# Mutational analysis of a minibinder against Mediator subunit 22

The target was subunit 22 of the Mediator of RNA polymerase II transcription, from Prostigmata mites. Its binding site was a largely helical surface, with hydrophobic side chains bordered by polar and charged ones. All structures and binding outcomes described here came from computation rather than experiment.

Target sequence: MTTSHEATLKAYQKWLKDAIKSITDNYLEIIKLVKIDNEGLPNNSTPARAQEHYEVIVRAANMVRAQESLIKLIYQLKQFYIINDFKLINKAISNESKNFKADEIDMKLTNLRNEITAELIVLEDEYYNSMYK

Starting minibinder, 82 residues: MSEPLRRLLRRAFENSDRLIEEARSLPDLDDEDYEVIEAAAILALGAAVRAMQASGDDDDVDPDEYEPESDEALEILRRYLR

Computed backbone of the complex, before any changes:
Amino acid sequence: MTTSHEATLKAYQKWLKDAIKSITDNYLEIIKLVKIDNEGLPNNSTPARAQEHYEVIVRAANMVRAQESLIKLIYQLKQFYIINDFKLINKAISNESKNFKADEIDMKLTNLRNEITAELIVLEDEYYNSMYK
Amino acid sequence: MSEPLRRLLRRAFENSDRLIEEARSLPDLDDEDYEVIEAAAILALGAAVRAMQASGDDDDVDPDEYEPESDEALEILRRYLR
């Protein structure tokens, strides 16, 4: 017999899995779009290229939506733990493990952050150069 | 790169930072779920990079650029999803 407590946690697990699946699926579809351009299909100045650009935007929007769903899920989990037992929630052992992983994640995010920033800087510089001769 | 796409990529960047920050403050999260959340944040940033490559500044974006972090994150998420 499942308590209301367990049913709520199962719903959160499904929510997490659905959001993860959305992120994964949209990432793979973007990879496919990059590979099609690289294999030299004559799509550069055709309706097919306009369709590819539109699909990239759709996939990026889906990614953002899934990220926001996960952020909302984390907020819901915080409320759930506060309401049900905030004293149990603050156990030091779990916090020590999370703090160690946090440093690793910061390095990975910094690497990706730098890559994106560099790409944006290059695009801005090329835009200004094309405007000034 | 179109203005709608630039806006989405900025949001993706900000959301990835927010996702990690919020997950760190969450007590009693299962270690597997935390690992999955961090991998999702990394993969979303990797997707943003790939979307820039696909969106039409192909000559200016190096198609050979790797994101080993994205490949690792993808493996974690695929294993989680089975």
């Amino acid at each position: 017999m499942t308590t209301s407590h367990e049913a709520t946690l199962k719903a959160y697990q499904k929510w997490l899995k659905d959001a993860i699946k959305s992120i994964t699926d949209n990432y793979l579809e973007i990879i496919k779009l990059v590979k099609i351009d690289n294999e030299g299909l004559p799509n550069n100045s055709t309706p097919a290229r306009a369709q590819e650009h539109y699909e990239v935007i759709v996939r990026a929007a889906n990614m953002v939506r899934a990220q926001e769903s996960l952020i909302k899920l984390i907020y819901q989990l915080k409320q759930f733990y506060i309401i049900n037992d905030f004293k149990l929630i603050n156990k030091a052992i779990s916090n020590e493990s999370k703090n160690f992983k946090a440093d690793e994640i910061d390095m990975k995010l910094t690497n990706l952050r730098n890559e994106i920033t560099a790409e944006l800087i290059v695009l801005e510089d090329e835009y200004y150069n094309s405007m000034y001769k | 790169m179109s203005e709608p796409l630039r806006r989405l990529l900025r949001r993706a960047f900000e959301n990835s930072d927010r996702l990690i920050e919020e997950a760190r403050s969450l007590p009693d999260l299962d270690d597997e779920d935390y690992e999955v959340i961090e991998a999702a944040a990394i993969l979303a940033l990797g997707a943003a990079v790939r979307a820039m490559q696909a969106s039409g500044d192909d000559d200016d974006v190096d198609p050979d650029e790797y994101e080993p972090e994205s490949d690792e994150a993808l493996e974690i998420l695929r294993r989680y999803l089975r």

In the starting model, binder helix 1 ran along the target from V56 to K78, while helices 2 and 3 covered the stretch from L16 to I31. The binder also reached the target's C-terminal region, between D106 and I116. Each step was compared with the reference, the best design up to that point.

## Y34W and I37V

As far as binding the target goes, Y34W with I37V was predicted to be neutral, and neither was kept. Both lay in binder helix 2. Position 34 had no stable target contact as tyrosine or tryptophan, and position 37 only grazed target L16 and I74 as isoleucine or valine. Neither side chain appeared engaged enough for its size to matter.

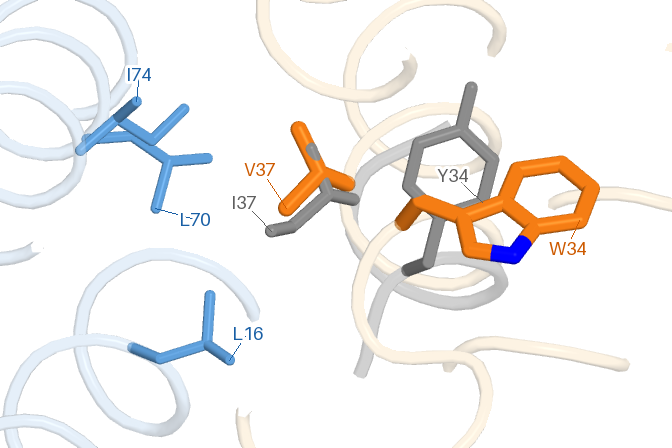
Y34W and I37V near target L16, L70 and I74, with the old binder overlaid on the new pose, old side chains in gray, new ones in orange and target residues in blue. Only one of the repeated predictions is pictured each time, with dashes for its possible hydrogen bonds; the text goes by what most predictions agree on, which may be fewer bonds.

## L19I and S25Q

The predicted effect of L19I with S25Q on binding was positive, and this design became the reference. In helix 1, isoleucine 19 retained the leucine's packing against target L70 and I71 and added Q67. Glutamine 25 preserved the serine's hydrogen bond to target K78 and also packed against that lysine. Elsewhere, binder L5 gained target H53 and binder D28 gained Y81 and K91, although binder N15 lost its hydrogen bond to E68. Branching at 19 and extra length at 25 may each have improved the fit, but their contributions were not separated.

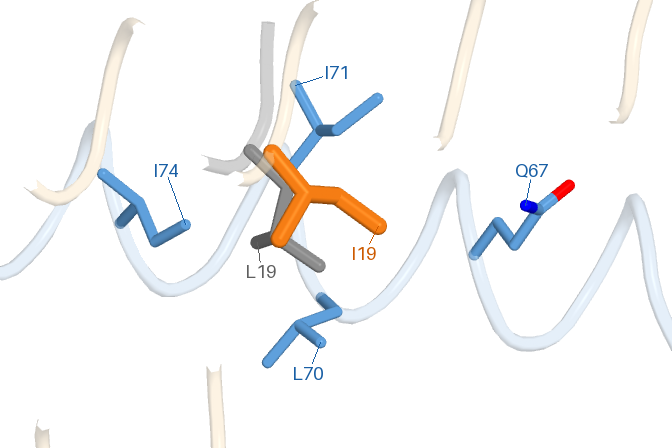
L19I beside target Q67, L70, I71 and I74.

## S2F and I42V

For S2F with I42V, the computed binding verdict was unfavorable, and both were discarded. Serine 2, in the N-terminal loop, had packed against and hydrogen-bonded to target H53. Phenylalanine, which lacks the hydroxyl, found no steady partner. In helix 2, valine 42 gave up the isoleucine's marginal contact with target L109. The pose shifted, separating binder L5 from H53 and binder F13 and D17 from R113. A loosened N-terminus was one possible cause, though neither mutation was tested alone.

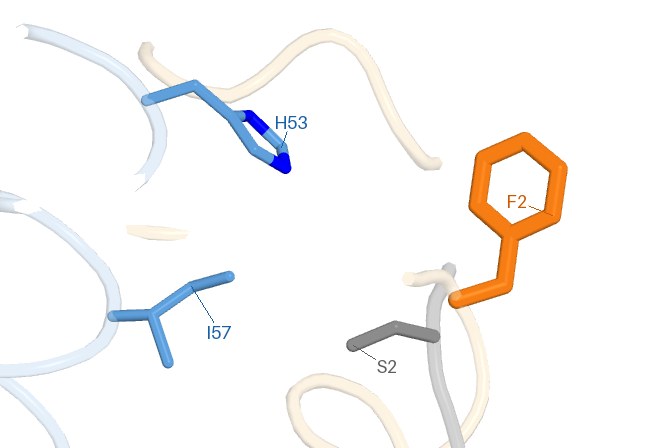
S2F near target H53 and I57.

## F13L and D62N

In terms of predicted binding, F13L with D62N was neutral, leaving the reference unchanged. Leucine 13 in helix 1 packed against target R113 and I116 as phenylalanine had, suggesting that an aromatic ring was not required. Loop position 62 made no lasting target contact with or without its charge.

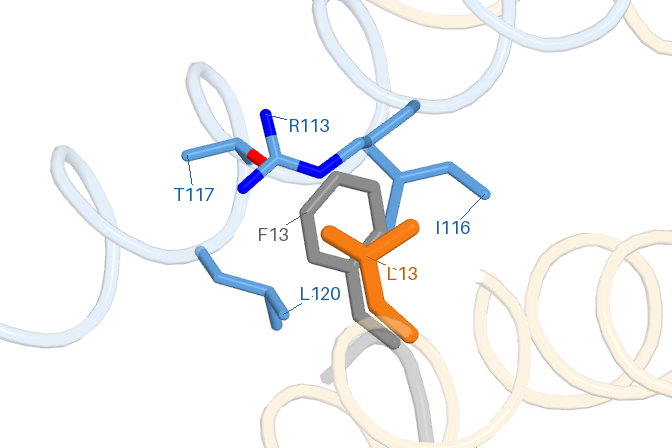
F13L with target R113, I116, T117 and L120.

## L45K

The effect of L45K on modelled binding was positive, and it was carried into the new reference. Leucine 45 in helix 2 had packed against target L109 and L112, whereas lysine made no stable contact. The pose shifted, and binder F13, D17 and R24 lost their interactions with target R113 and A102. In exchange, binder M1 packed against target L41, binder A40 met I23, and binder N15 recovered its hydrogen bond to E68.

A charged side chain is poorly suited to a pair of leucines. One interpretation was that lysine released the target's C-terminal region and let the binder settle better on the rest of the site.

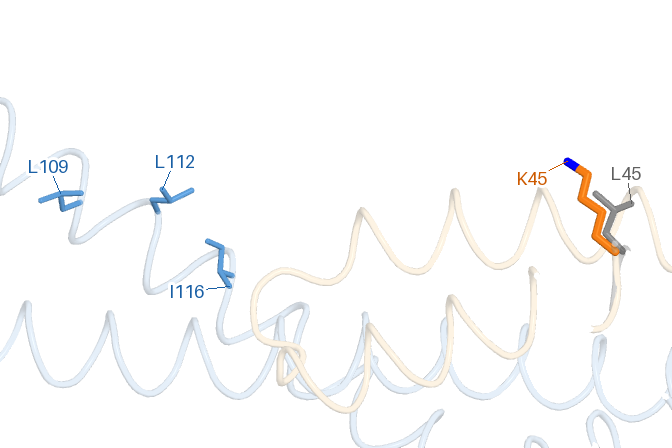
L45K with target L109, L112 and I116.

## L81I

Looking at L81I, the predicted binding verdict was neutral, and leucine was retained. At this helix 3 position, isoleucine still packed against target I20, K21 and T24 but no longer reached K17. Binder I37 also lost contact with target L70. Either aliphatic isomer seemed to cover the patch adequately.

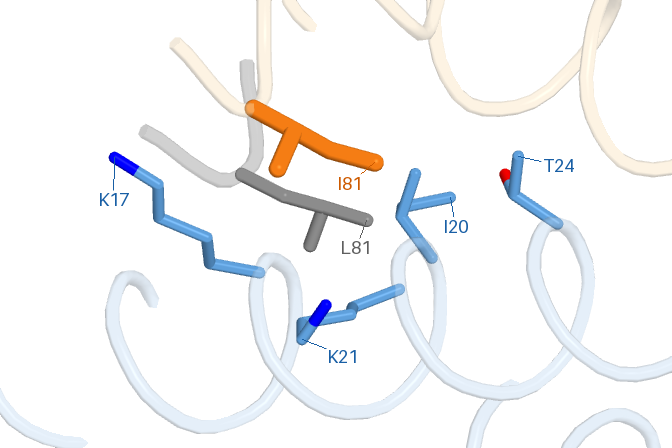
L81I against target K17, I20, K21 and T24.

## D57E and Y66L

As far as binding goes, D57E with Y66L was computed to be neutral, and the pair was not adopted. Neither loop position 57 nor helix 3 position 66 held a target contact before or after mutation, which probably explained the lack of effect.

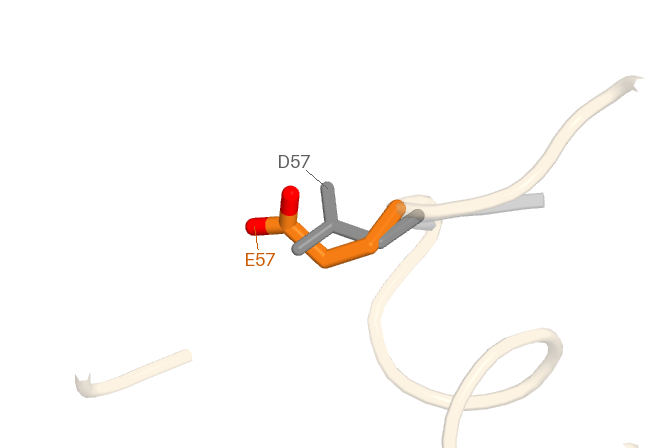
D57E, with no target residue close enough to be drawn.

## D28F and I37V

The predicted effect of D28F with I37V was neutral, so the reference stood. Phenylalanine at loop position 28 kept the aspartate's packing against target Y81 and removed a negative charge near target D85. Valine 37 in helix 2 held target L70 but lost L16, while binder E22 gained contact with I74. Relief of repulsion may have offset the lost packing, or both effects may have been small.

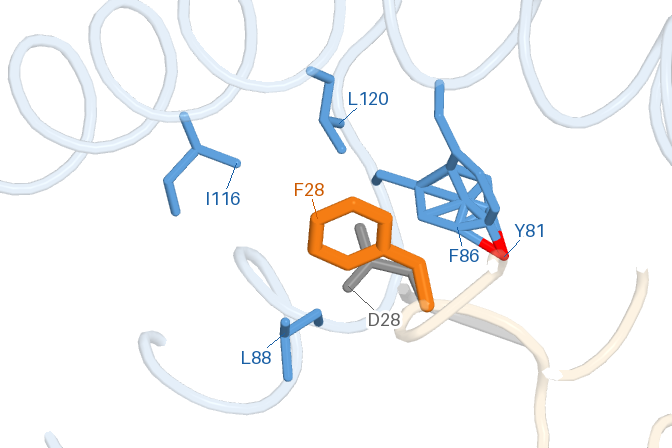
D28F with target Y81, F86, L88, I116 and L120, the old binder overlaid on the new pose.

## S16E and I19M

For S16E with I19M, the modelled binding verdict was neutral, and neither was kept. In helix 1, glutamate 16 lost the serine's hydrogen bond to target Q67, while methionine 19 matched the isoleucine's packing against Q67, L70 and I71. Binder N15 and the backbone of binder A41 formed new hydrogen bonds to Q67, possibly compensating. The bond from binder S2 to target H53 also disappeared, suggesting that it was not indispensable.

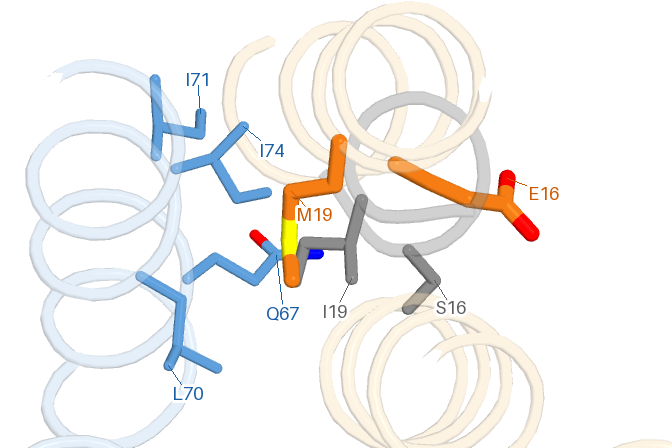
S16E and I19M beside target Q67, L70, I71 and I74.

## Q25R and Y80F

Where binding was concerned, Q25R with Y80F was predicted to be neutral and was not carried forward. Arginine 25 in helix 1 lost the glutamine's hydrogen bond and only brushed target K78, as might be expected of like charges. Phenylalanine 80 in helix 3 kept the tyrosine's packing against target K17 and I20 and added L16. The ring, rather than the hydroxyl, appeared to provide that contact.

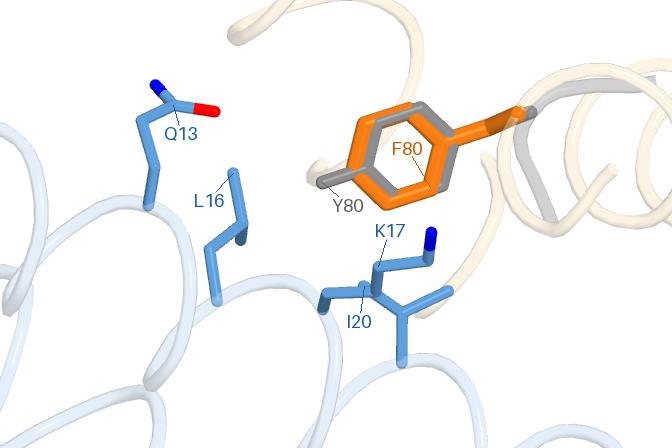
Y80F against target Q13, L16, K17 and I20.

## A51I

The computed effect of A51I on binding was neutral, and alanine stayed. In helix 2, the alanine had lain at the fringe of target V34 and L41, whereas isoleucine packed against I30 and V56. Binder L8 and A54 gained contacts with target V64 and V34, but binder M1, A40 and L43 lost theirs with L41, I23 and T24. The added bulk seemed to redistribute packing without improving it.

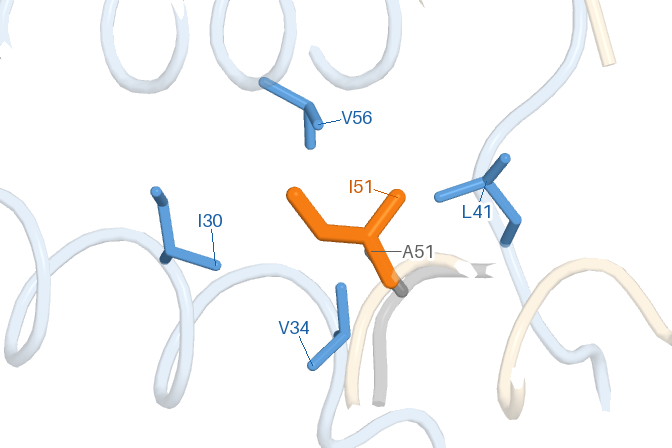
A51I among target I30, V34, L41 and V56.

## L5F and L9K

Looking at L5F with L9K, the predicted verdict was unfavorable, and the pair was rejected. Leucine 5 in helix 1 had packed against target L41, H53, V56 and I57, of which phenylalanine retained only V56 and I57. A turn further along, lysine 9 lost the leucine's light contact with target A60. Binder M1 left target L41, and the hydrogen bonds from binder S2 to H53 and N15 to E68 broke, despite new packing from helices 2 and 3. A poorly fitting ring, a charge beside a nonpolar surface, or both could have unseated helix 1.

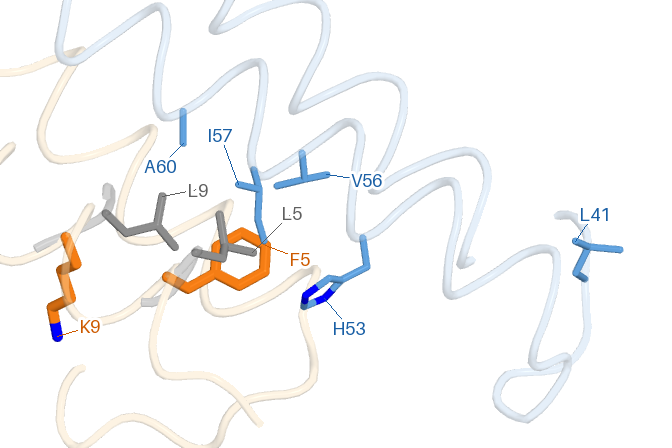
L5F and L9K with target L41, H53, V56, I57 and A60.

## L29R and L74F

For binding to the target, L29R with L74F was modelled as neutral, and the reference was retained. Arginine at loop position 29 lost the leucine's faint contact with target Y81, and neighboring binder D28 moved away from Y81 and D85. Phenylalanine 74 in helix 3 kept the leucine's contact with target L28 and extended to T24. This edge of the site evidently had room for a ring, with no net benefit from the pair.

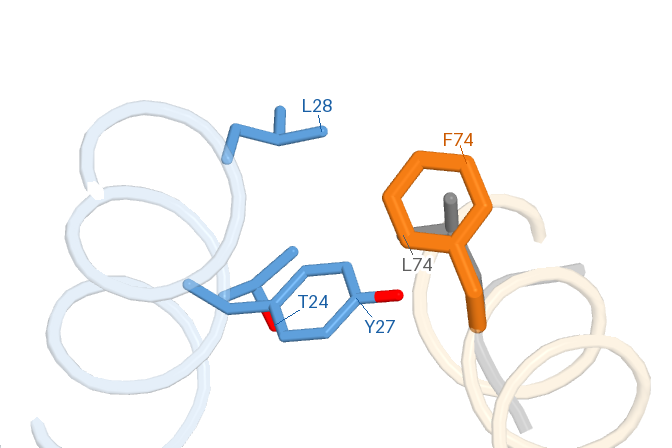
L74F beside target T24, Y27 and L28.

## R18E

The effect of R18E on predicted binding was neutral, and it was not adopted. Glutamate in helix 1 packed against target I71 as arginine had and added a hydrogen bond to Y75, which binder E22 also contacted. Meanwhile, binder N15 lost its bond to target E68, and binder M1 left L41. Tolerance of either charge suggested that position 18 contributed mainly through the nonpolar part of its side chain.

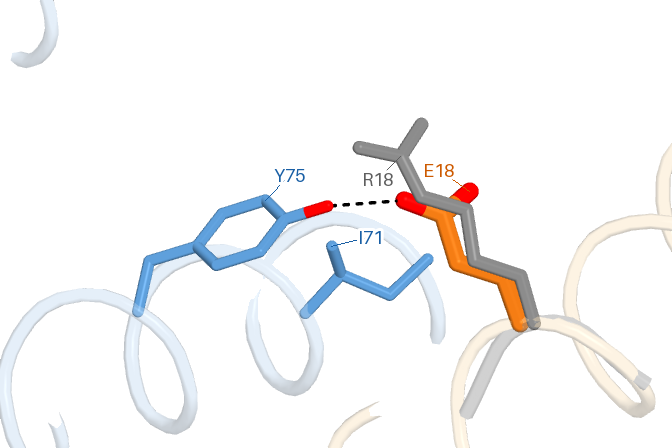
R18E with target I71 and Y75.

## A23V and L77A

For A23V with L77A, the computed verdict was neutral, and both were dropped. Valine 23 in helix 1 only grazed target I74, like the alanine before it. In helix 3, alanine 77 reduced the leucine's packing against target I20 to a slight touch, and binder L81 lost T24. Other binder residues around I20, including V36 and Y80, may have cushioned the truncation.

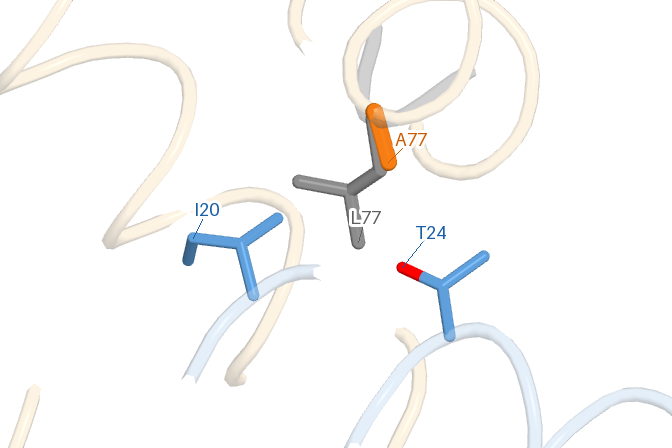
L77A near target I20 and T24.

## A23I and P27D

As far as binding goes, A23I with P27D was predicted to be neutral, and the reference was kept. Isoleucine 23 in helix 1 reached far enough to pack against target I74, but binder L26 lost that same contact. Aspartate at loop position 27 gave up the proline's packing against target Y81. The isoleucine therefore seemed to replace an existing contact rather than enlarge the interface.

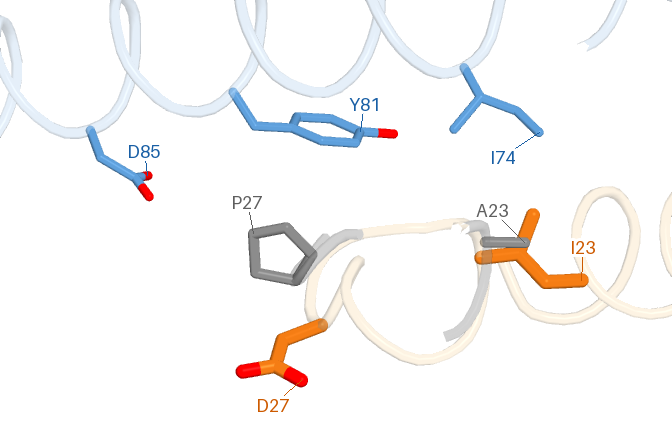
A23I and P27D with target I74, Y81 and D85.

## The resulting design

The best design carried L19I, S25Q and L45K. It was predicted to bind better than the starting design, and its interface was modelled with confidence.

Final sequence: MSEPLRRLLRRAFENSDRIIEEARQLPDLDDEDYEVIEAAAILAKGAAVRAMQASGDDDDVDPDEYEPESDEALEILRRYLR

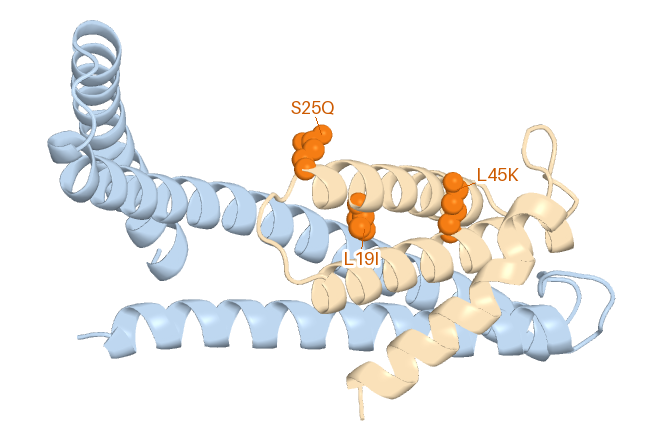
The final complex, with the target in pale blue, the binder in pale orange and the side chains that differ from the start as orange spheres.

## What the target wants from a binder

The predictions favored aliphatic side chains along helix 1: binder L5 against target L41, H53, V56 and I57, binder L8 against A60 and A61, and binder I19 against Q67, L70 and I71. Methionine was tolerated at 19 alongside S16E. Polar partners flanked this strip, with binder S2 bonding to target H53, R11 and N15 to E68, S16 to Q67, and E22 and Q25 to K78.

Further hydrophobic coverage came from binder L26 against target I74, L77 and Y81, and from helices 2 and 3. There, binder V36, L77, Y80 and L81 surrounded target I20, while binder L43 and A47 met Y27. Helix 3 accepted several nonpolar replacements, and added bulk at 23, 51 or 74 brought no predicted gain in the designs tested.

At binder position 45, the predictions favored lysine over leucine, even at the cost of contact with the target's C-terminal region. They disfavored both designs that placed phenylalanine near the binder's N-terminus, S2F with I42V and L5F with L9K, although the pairing left individual responsibility unresolved.